A methionine on a helix just past the CGAC motif was the most distinctive residue of this site on a thioredoxin family protein from Mycoplasmatota. The binder was a nanobody (VHH), numbered here sequentially along its chain and not by an antibody scheme. All structures were computed, so every effect on binding is a prediction and not a measurement.

Target sequence: MSTKIKETTKSGIFPAITNDKQALVVFHQKNCGACIMLEPVLEKLVEKKDVVVYKVDIHNDMEYTREVGIQGTPTILVYEFGKLVNTLVGYRSLDQLLKAL

Starting nanobody: QVQLVESGGGLVQAGGSLRLSCAASGSTDNIALIGWYRQAPGKQRELVAAIVSGRIKIYADSVKGRFTISRGNAKNTVYLQMNSLSVEDTAVYYCAALRLDSQVAQSNGPDLDYWGQGTQVTVSS

In silico complex, binder last:
Amino acid sequence: MSTKIKETTKSGIFPAITNDKQALVVFHQKNCGACIMLEPVLEKLVEKKDVVVYKVDIHNDMEYTREVGIQGTPTILVYEFGKLVNTLVGYRSLDQLLKAL
Amino acid sequence: QVQLVESGGGLVQAGGSLRLSCAASGSTDNIALIGWYRQAPGKQRELVAAIVSGRIKIYADSVKGRFTISRGNAKNTVYLQMNSLSVEDTAVYYCAALRLDSQVAQSNGPDLDYWGQGTQVTVSS
Repeated sequence: MSTKIKETTKSGIFPAITNDKQALVVFHQKNCGACIMLEPVLEKLVEKKDVVVYKVDIHNDMEYTREVGIQGTPTILVYEFGKLVNTLVGYRSLDQLLKAL
Repeated sequence: QVQLVESGGGLVQAGGSLRLSCAASGSTDNIALIGWYRQAPGKQRELVAAIVSGRIKIYADSVKGRFTISRGNAKNTVYLQMNSLSVEDTAVYYCAALRLDSQVAQSNGPDLDYWGQGTQVTVSS
């Protein structure tokens, strides 16, 4: 896992995310095939772009998960300097992620 | 349309070994994840092992070091070698796959594009 991809909880994201030009918050869970398929995509993304990825296991931070209103995994929140600018539900290919940033 | 057919299940004594096969047919060029899930009675399906992008192997913690996933030379067959089996491995084993262009999101239990019929593995003590 790249040093630009961090498994964490809400407290590890805020306020640090306000310093990231672009960041993703990716909600995932155990047994999630689409989450597994997304992992190598995230590794390639951080190699191509100056983006930080925060991964949150929905069962390790249920309060944050409920607060955001996560209905399924993966869910990808796109941030720019700490401001939420897009939400993507479900798997995305590298090309699809690049177009959404 | 993709069809997945499992084989190789059966009854085996604890400590024994079994090899499962999954034959994929149809429009298989668009498969980005293929692997194995299992479901014990009264439980949700759980990941056992998967191959992502034809190369990256992922294992559940409960099977690491005991199970090995591999592909045949003709990329249409996936194998699960199961060693050091215990009664906790008793389940129906499903081959499952996810398309490259899938936008599936999991809410309750695993939700993949294609599932096989399942093959029973029973480990006796």

In the starting model that methionine, target M37, lay against binder A32 and L33 of CDR1, V52 of CDR2 and L98 of CDR3. Along the same helix, binder L33, L47 and I58 met target I36, and binder I56 met target P40. From the binder's framework, Y37 hydrogen-bonded to the backbone of target N31 and G33, and the L47 backbone bonded to target N31. CDR3 also reached the neighbouring loops, with A105 against target G72 and Q106 among target Q29, C32 and T73.

Each mutant was made from the best design so far, called the working design, and was compared with it.

The Q106S mutant was predicted to bind more weakly than the starting design. In CDR3, the glutamine had rested against target Q29 and C32 while its backbone hydrogen-bonded to Q29 and T73. Serine probably filled less of that space, but the mutant could not be placed reliably on the target.

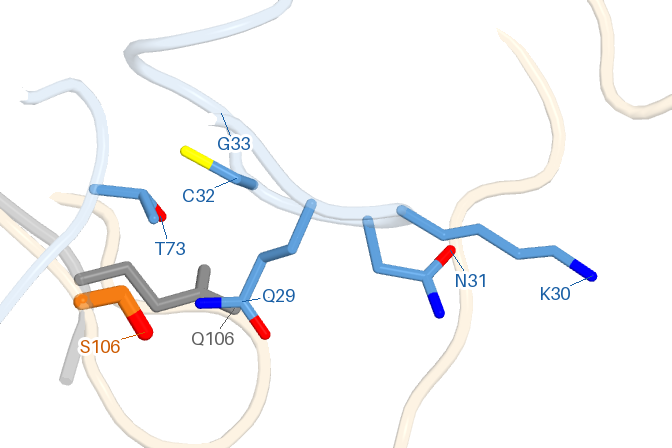
Q106S near target Q29, C32 and T73, with the old side chain in gray, the new one in orange and target residues in blue. Dashes in these pictures mark polar contacts in a single prediction; the text goes by what most predictions agree on, which may be fewer bonds.

The binder bearing Q103Y fell far short of the working design in predicted binding. This CDR3 glutamine had only grazed target V89, G90, Y91, R92 and Q96. A rigid aromatic ring may have been hard to accommodate there, though without a dependable model of the complex the cause stayed open.

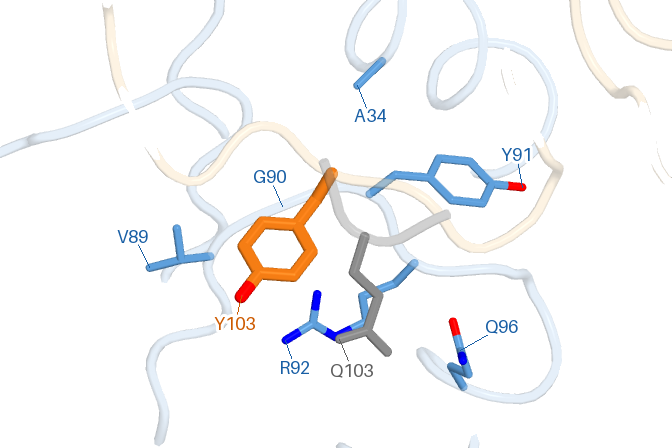
Q103Y laid onto the earlier design's pose, beside target V89, G90, Y91 and R92.

In the presence of L98E, modelled binding appeared greatly diminished. The CDR3 leucine had lain against target A34 and M37, and the mutant gave no trustworthy pose. Burying a carboxylate on this nonpolar patch would probably cost it its water without supplying a charged partner.

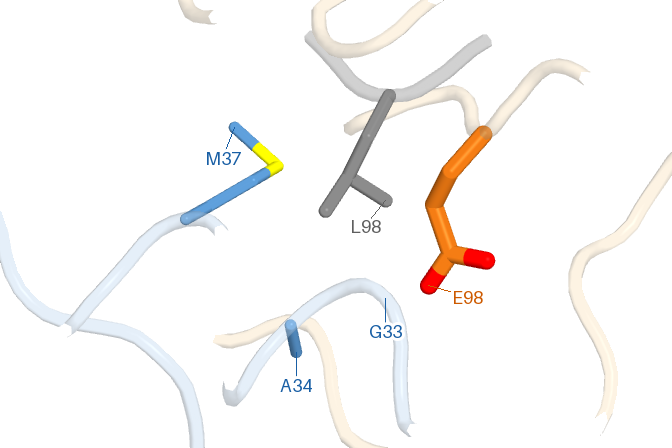
L98E beside target G33, A34 and M37.

Summed up in a word, the prediction for A32G was better, and by a wide margin. The CDR1 alanine had pressed on target M37, whereas glycine hardly reached it. Less contact did not itself explain the gain, but losing the methyl group may have eased crowding or freed the binder's backbone. A32G was carried into the working design.

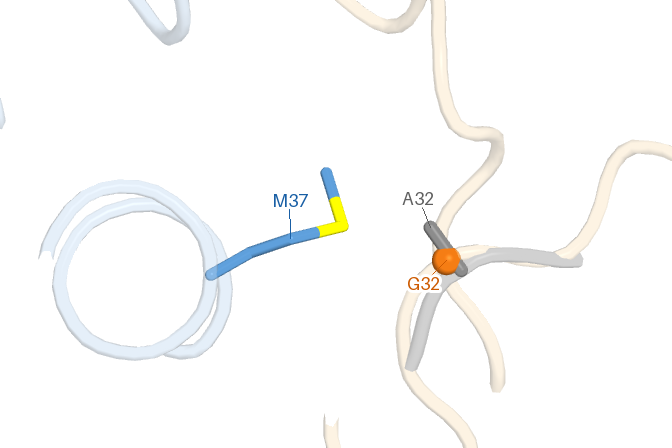
A32G beside target M37.

With L98V, predicted binding weakened sharply. Valine still met target M37 but exchanged A34 for G33, and the binder shifted. Binder D111 gained a backbone hydrogen bond with target N31, but binder L33 left target G33 and binder Y37 lost both its bonds to the target backbone. The shorter, branched side chain seemed to seat the nanobody differently.

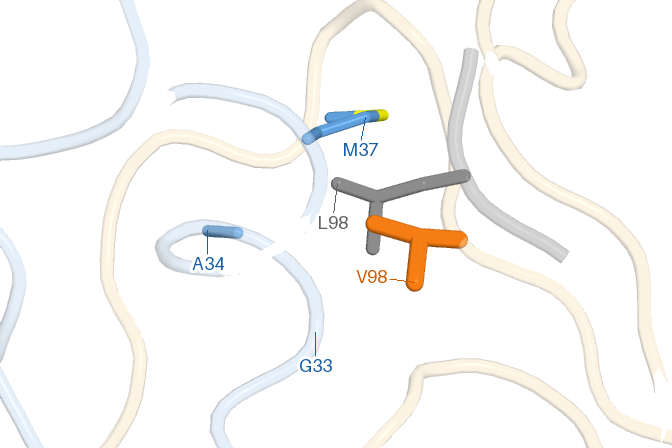
L98V with target G33, A34 and M37.

The A105V mutant had stronger predicted binding than the working design. Alanine at this CDR3 position had touched only target G72, while valine also reached T73 and V89. The wider packing apparently outweighed the loss of a backbone hydrogen bond between binder V104 and target Y91. The working design now carried A32G and A105V.

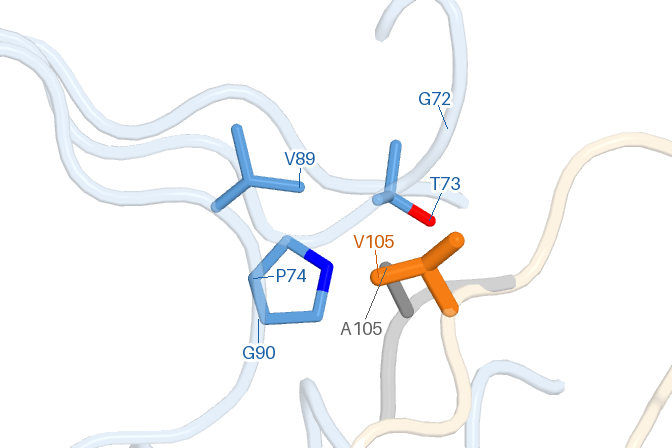
A105V among target G72, T73 and V89.

The binder bearing P110M was predicted to underperform the working design. The CDR3 proline had just brushed target N31, and methionine found no lasting contact. Binder V105 lost target T73, and binder Q106 lost its packing against target Q29 and its bond to the K30 backbone. Proline's rigidity may have helped hold those residues in place.

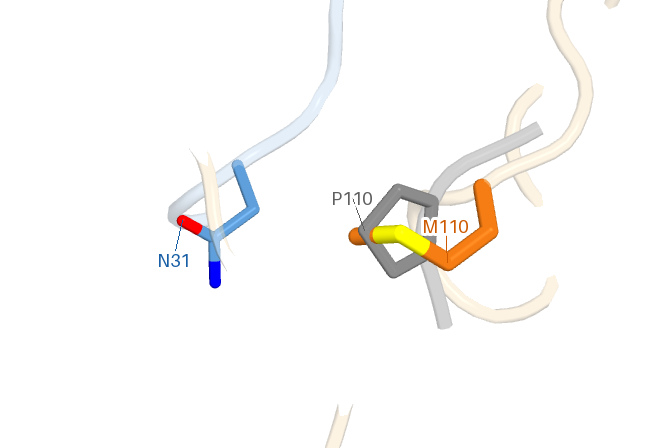
P110M beside target N31.

With L98G present, computed binding appeared much reduced. Glycine removed the whole side chain that had covered target A34 and M37, and no reliable arrangement of the complex emerged. Lost hydrophobic packing was the likely cause, perhaps along with a looser CDR3.

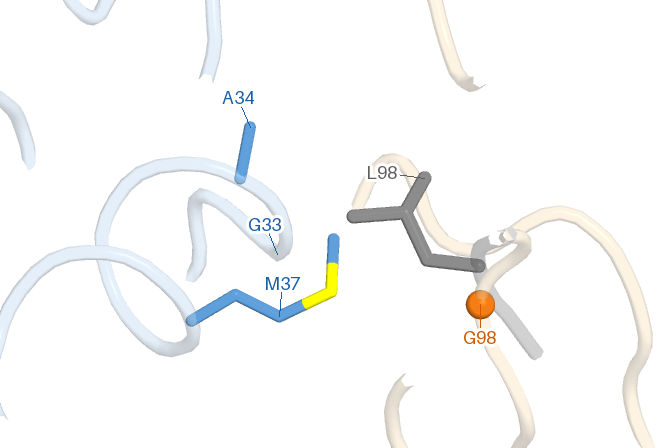
L98G near target G33, A34 and M37.

The predicted verdict on Q106S, now made alongside A32G and A105V, was neutral. Serine kept the backbone hydrogen bonds to target Q29 and T73 and the packing against C32. It gave up glutamine's side-chain bonds to Q29 and the K30 backbone, as well as the packing against Q29. Those contacts seemed dispensable in this background, although the working design retained Q106.

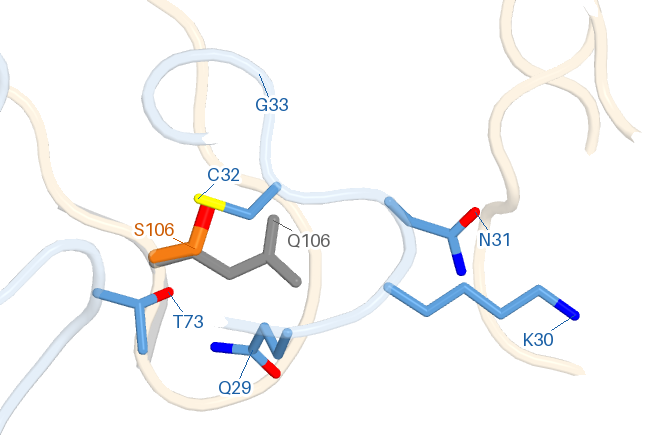
Q106S among target Q29, K30, C32 and T73.

With V105F, expected binding dropped steeply. Phenylalanine still met target G72 and V89, but it touched Q71 in place of T73. The ring was probably too large to settle where valine had, and its new contact did not compensate.

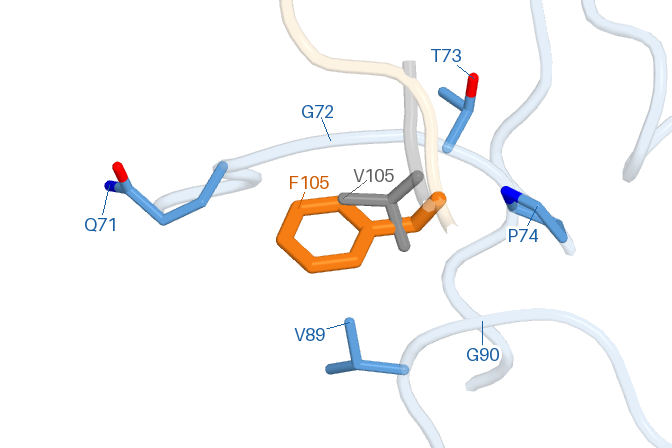
V105F beside target Q71, G72, T73 and V89.

Binding of the Q106V mutant was computed to be far weaker than that of the working design. Valine kept the backbone bonds to target Q29 and T73 and the contact with C32, but lost the side-chain interactions with Q29 and K30. Serine had done the same without penalty, so contacts alone did not explain the drop. Branching close to the backbone may have suited this polar niche poorly.

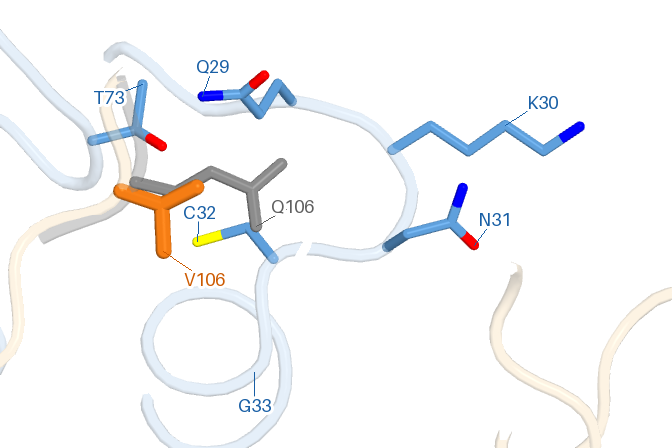
Q106V with target Q29, K30, C32 and T73.

The binder bearing V104Y lagged far behind the working design in the predictions. Valine in this part of CDR3 had scarcely reached target A34, whereas tyrosine packed against it. The added contact did not account for the result, though fitting a large ring so near the helix may have strained the loop.

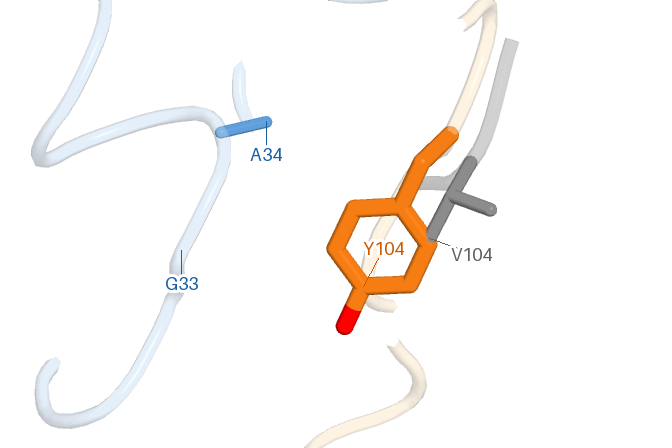
V104Y next to target G33 and A34.

In the presence of V52I, modelled binding appeared essentially unaffected. The CDR2 valine had touched only target M37, and isoleucine extended to I36 and P40 as well. This nonpolar stretch of helix seemed to have room for an extra carbon without rewarding it, and the working design kept V52.

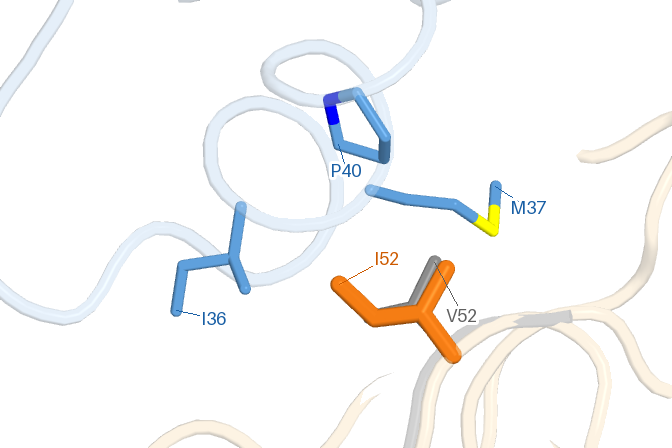
V52I against target I36, M37 and P40.

The prediction for L98Y was, in short, much worse. Leucine's fit against target A34 and M37 gave way to a complex that could not be modelled with confidence. Taken with glutamate, valine and glycine, tyrosine suggested that the position needed both the nonpolar character of leucine and its size and shape.

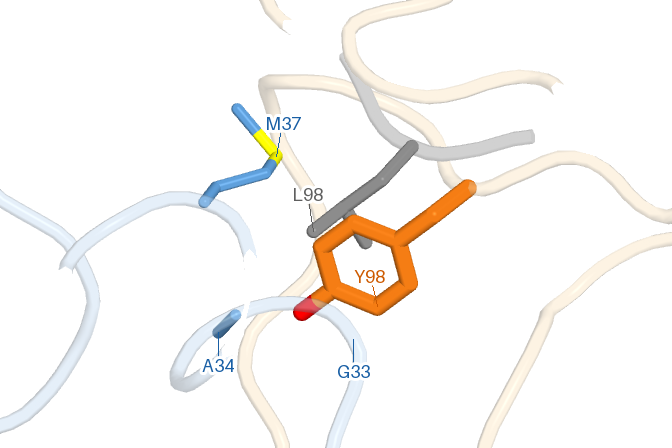
L98Y alongside target G33, A34 and M37.

With Q106Y, predicted binding weakened greatly. Tyrosine lay against target Q29, N31 and C32, but of glutamine's hydrogen bonds only the backbone-to-backbone one with T73 survived. The ring's bulk probably disturbed backbone bonds that even serine had preserved.

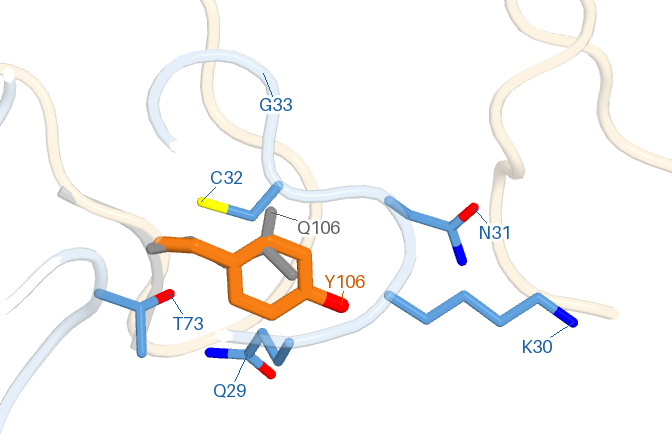
Q106Y among target Q29, N31, C32 and T73.

The V105K mutant was expected to bind more weakly than the working design. Lysine kept target G72 and V89 but lost T73, and neighbouring binder Q106 lost its bond to the target K30 backbone. Like alanine and phenylalanine, lysine missed T73, which suggested that valine's compact branched shape fitted this spot best.

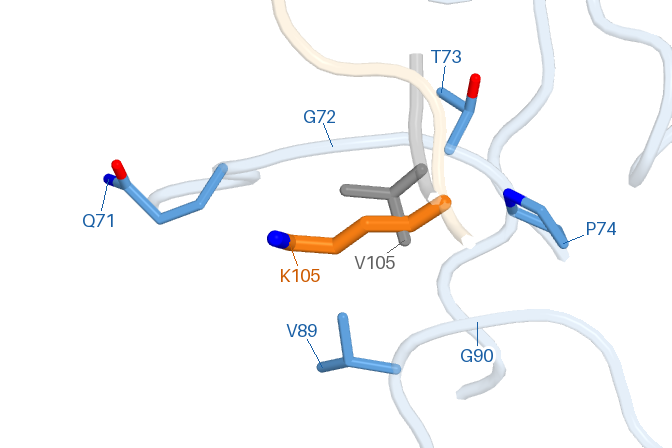
V105K near target G72, T73 and V89.

The binder bearing L100D outperformed the working design in predicted binding. The CDR3 leucine had only skimmed target M37 and Y91. Aspartate kept a faint contact with Y91, and binder L98 gained packing against target G33. A charged residue may have suited this peripheral position better than a little-used hydrophobic one, letting L98 settle closer. L100D joined A32G and A105V in the working design.

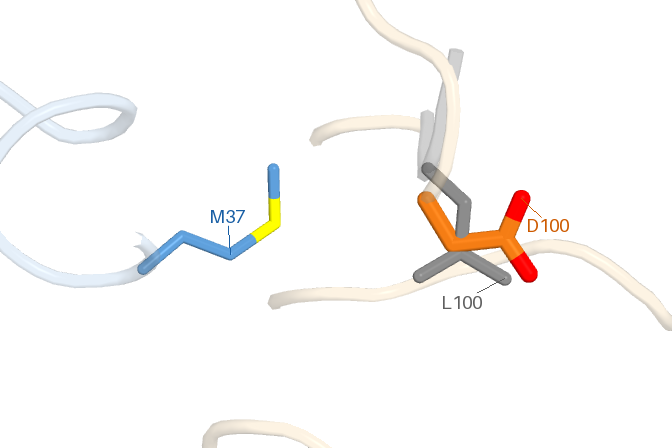
L100D near target M37.

With Q106L in place, computed binding appeared severely diminished. Leucine retained only the backbone hydrogen bond to target Q29, losing the bonds to T73 and K30 and the packing against Q29 and C32. Binder Y37 also lost its bond to target G33. Although close to glutamine in size, a forked nonpolar side chain apparently could not sit the same way.

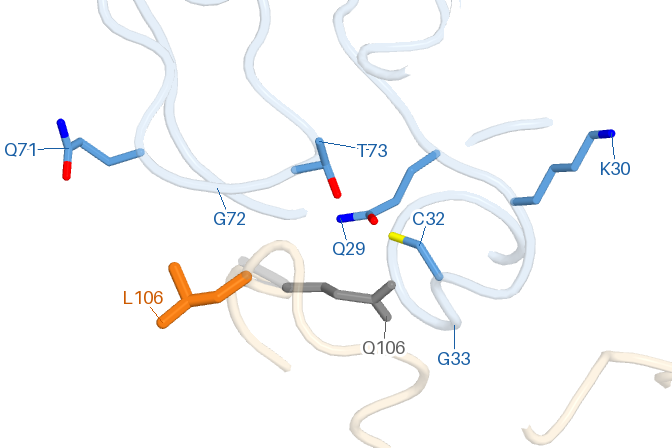
Q106L beside target Q29, K30, C32 and T73.

Put briefly, P110R was predicted to be far worse. Arginine, like proline, made only glancing contact with target N31. Binder V104 regained its backbone bond with target Y91, but binder Q106 lost its packing against target Q29 and its bond to the K30 backbone. Methionine had caused the same Q106 losses, which pointed to a role for proline in shaping CDR3.

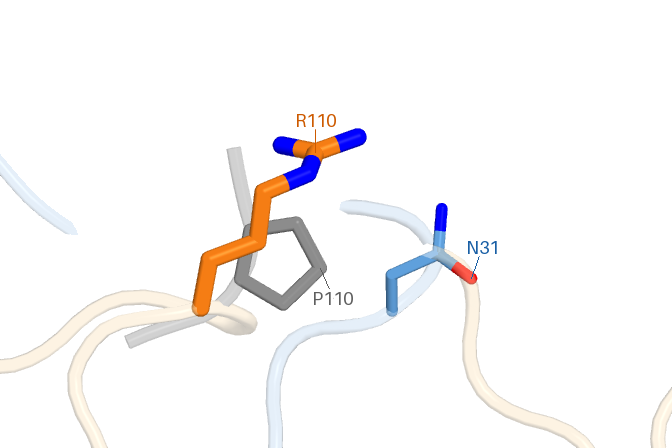
P110R next to target N31.

The best design of the series carried A32G, L100D and A105V. Its predicted binding was far better than that of the starting nanobody, and its interface was modelled with confidence.

Final nanobody: QVQLVESGGGLVQAGGSLRLSCAASGSTDNIGLIGWYRQAPGKQRELVAAIVSGRIKIYADSVKGRFTISRGNAKNTVYLQMNSLSVEDTAVYYCAALRDDSQVVQSNGPDLDYWGQGTQVTVSS

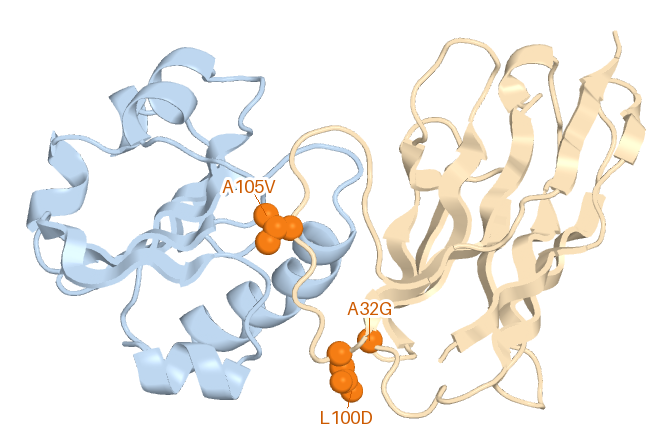
The whole final complex, with the target in pale blue, the binder in pale orange and the side chains that differ from the start as orange spheres.

Overall, the predictions favored a binder that laid aliphatic side chains on the target helix and hydrogen-bonded to the loops beside it. Binder L33, L47, V52, I56, I58 and L98 covered the surface formed by target G33, A34, I36, M37 and P40, while binder Y37 and the L47 backbone supplied bonds around target N31. On the helix side, leucine was strongly preferred at binder position 98, valine or isoleucine served at 52, and glycine beat alanine at 32. Aspartate was favored over leucine at the peripheral position 100.

At the target's loops, the predictions favored a compact valine at binder position 105, spanning target G72, T73 and V89. Binder position 106 did best with a slim polar residue that left its backbone bonded to target Q29 and T73, meaning glutamine or, in one of two backgrounds, serine. Proline was preferred at binder position 110 despite its minimal contact. The changes to avoid in the binder were aromatic rings at 98 and 103 through 106, a shorter or acidic residue at 98, lysine at 105, and branched hydrophobic residues at 106.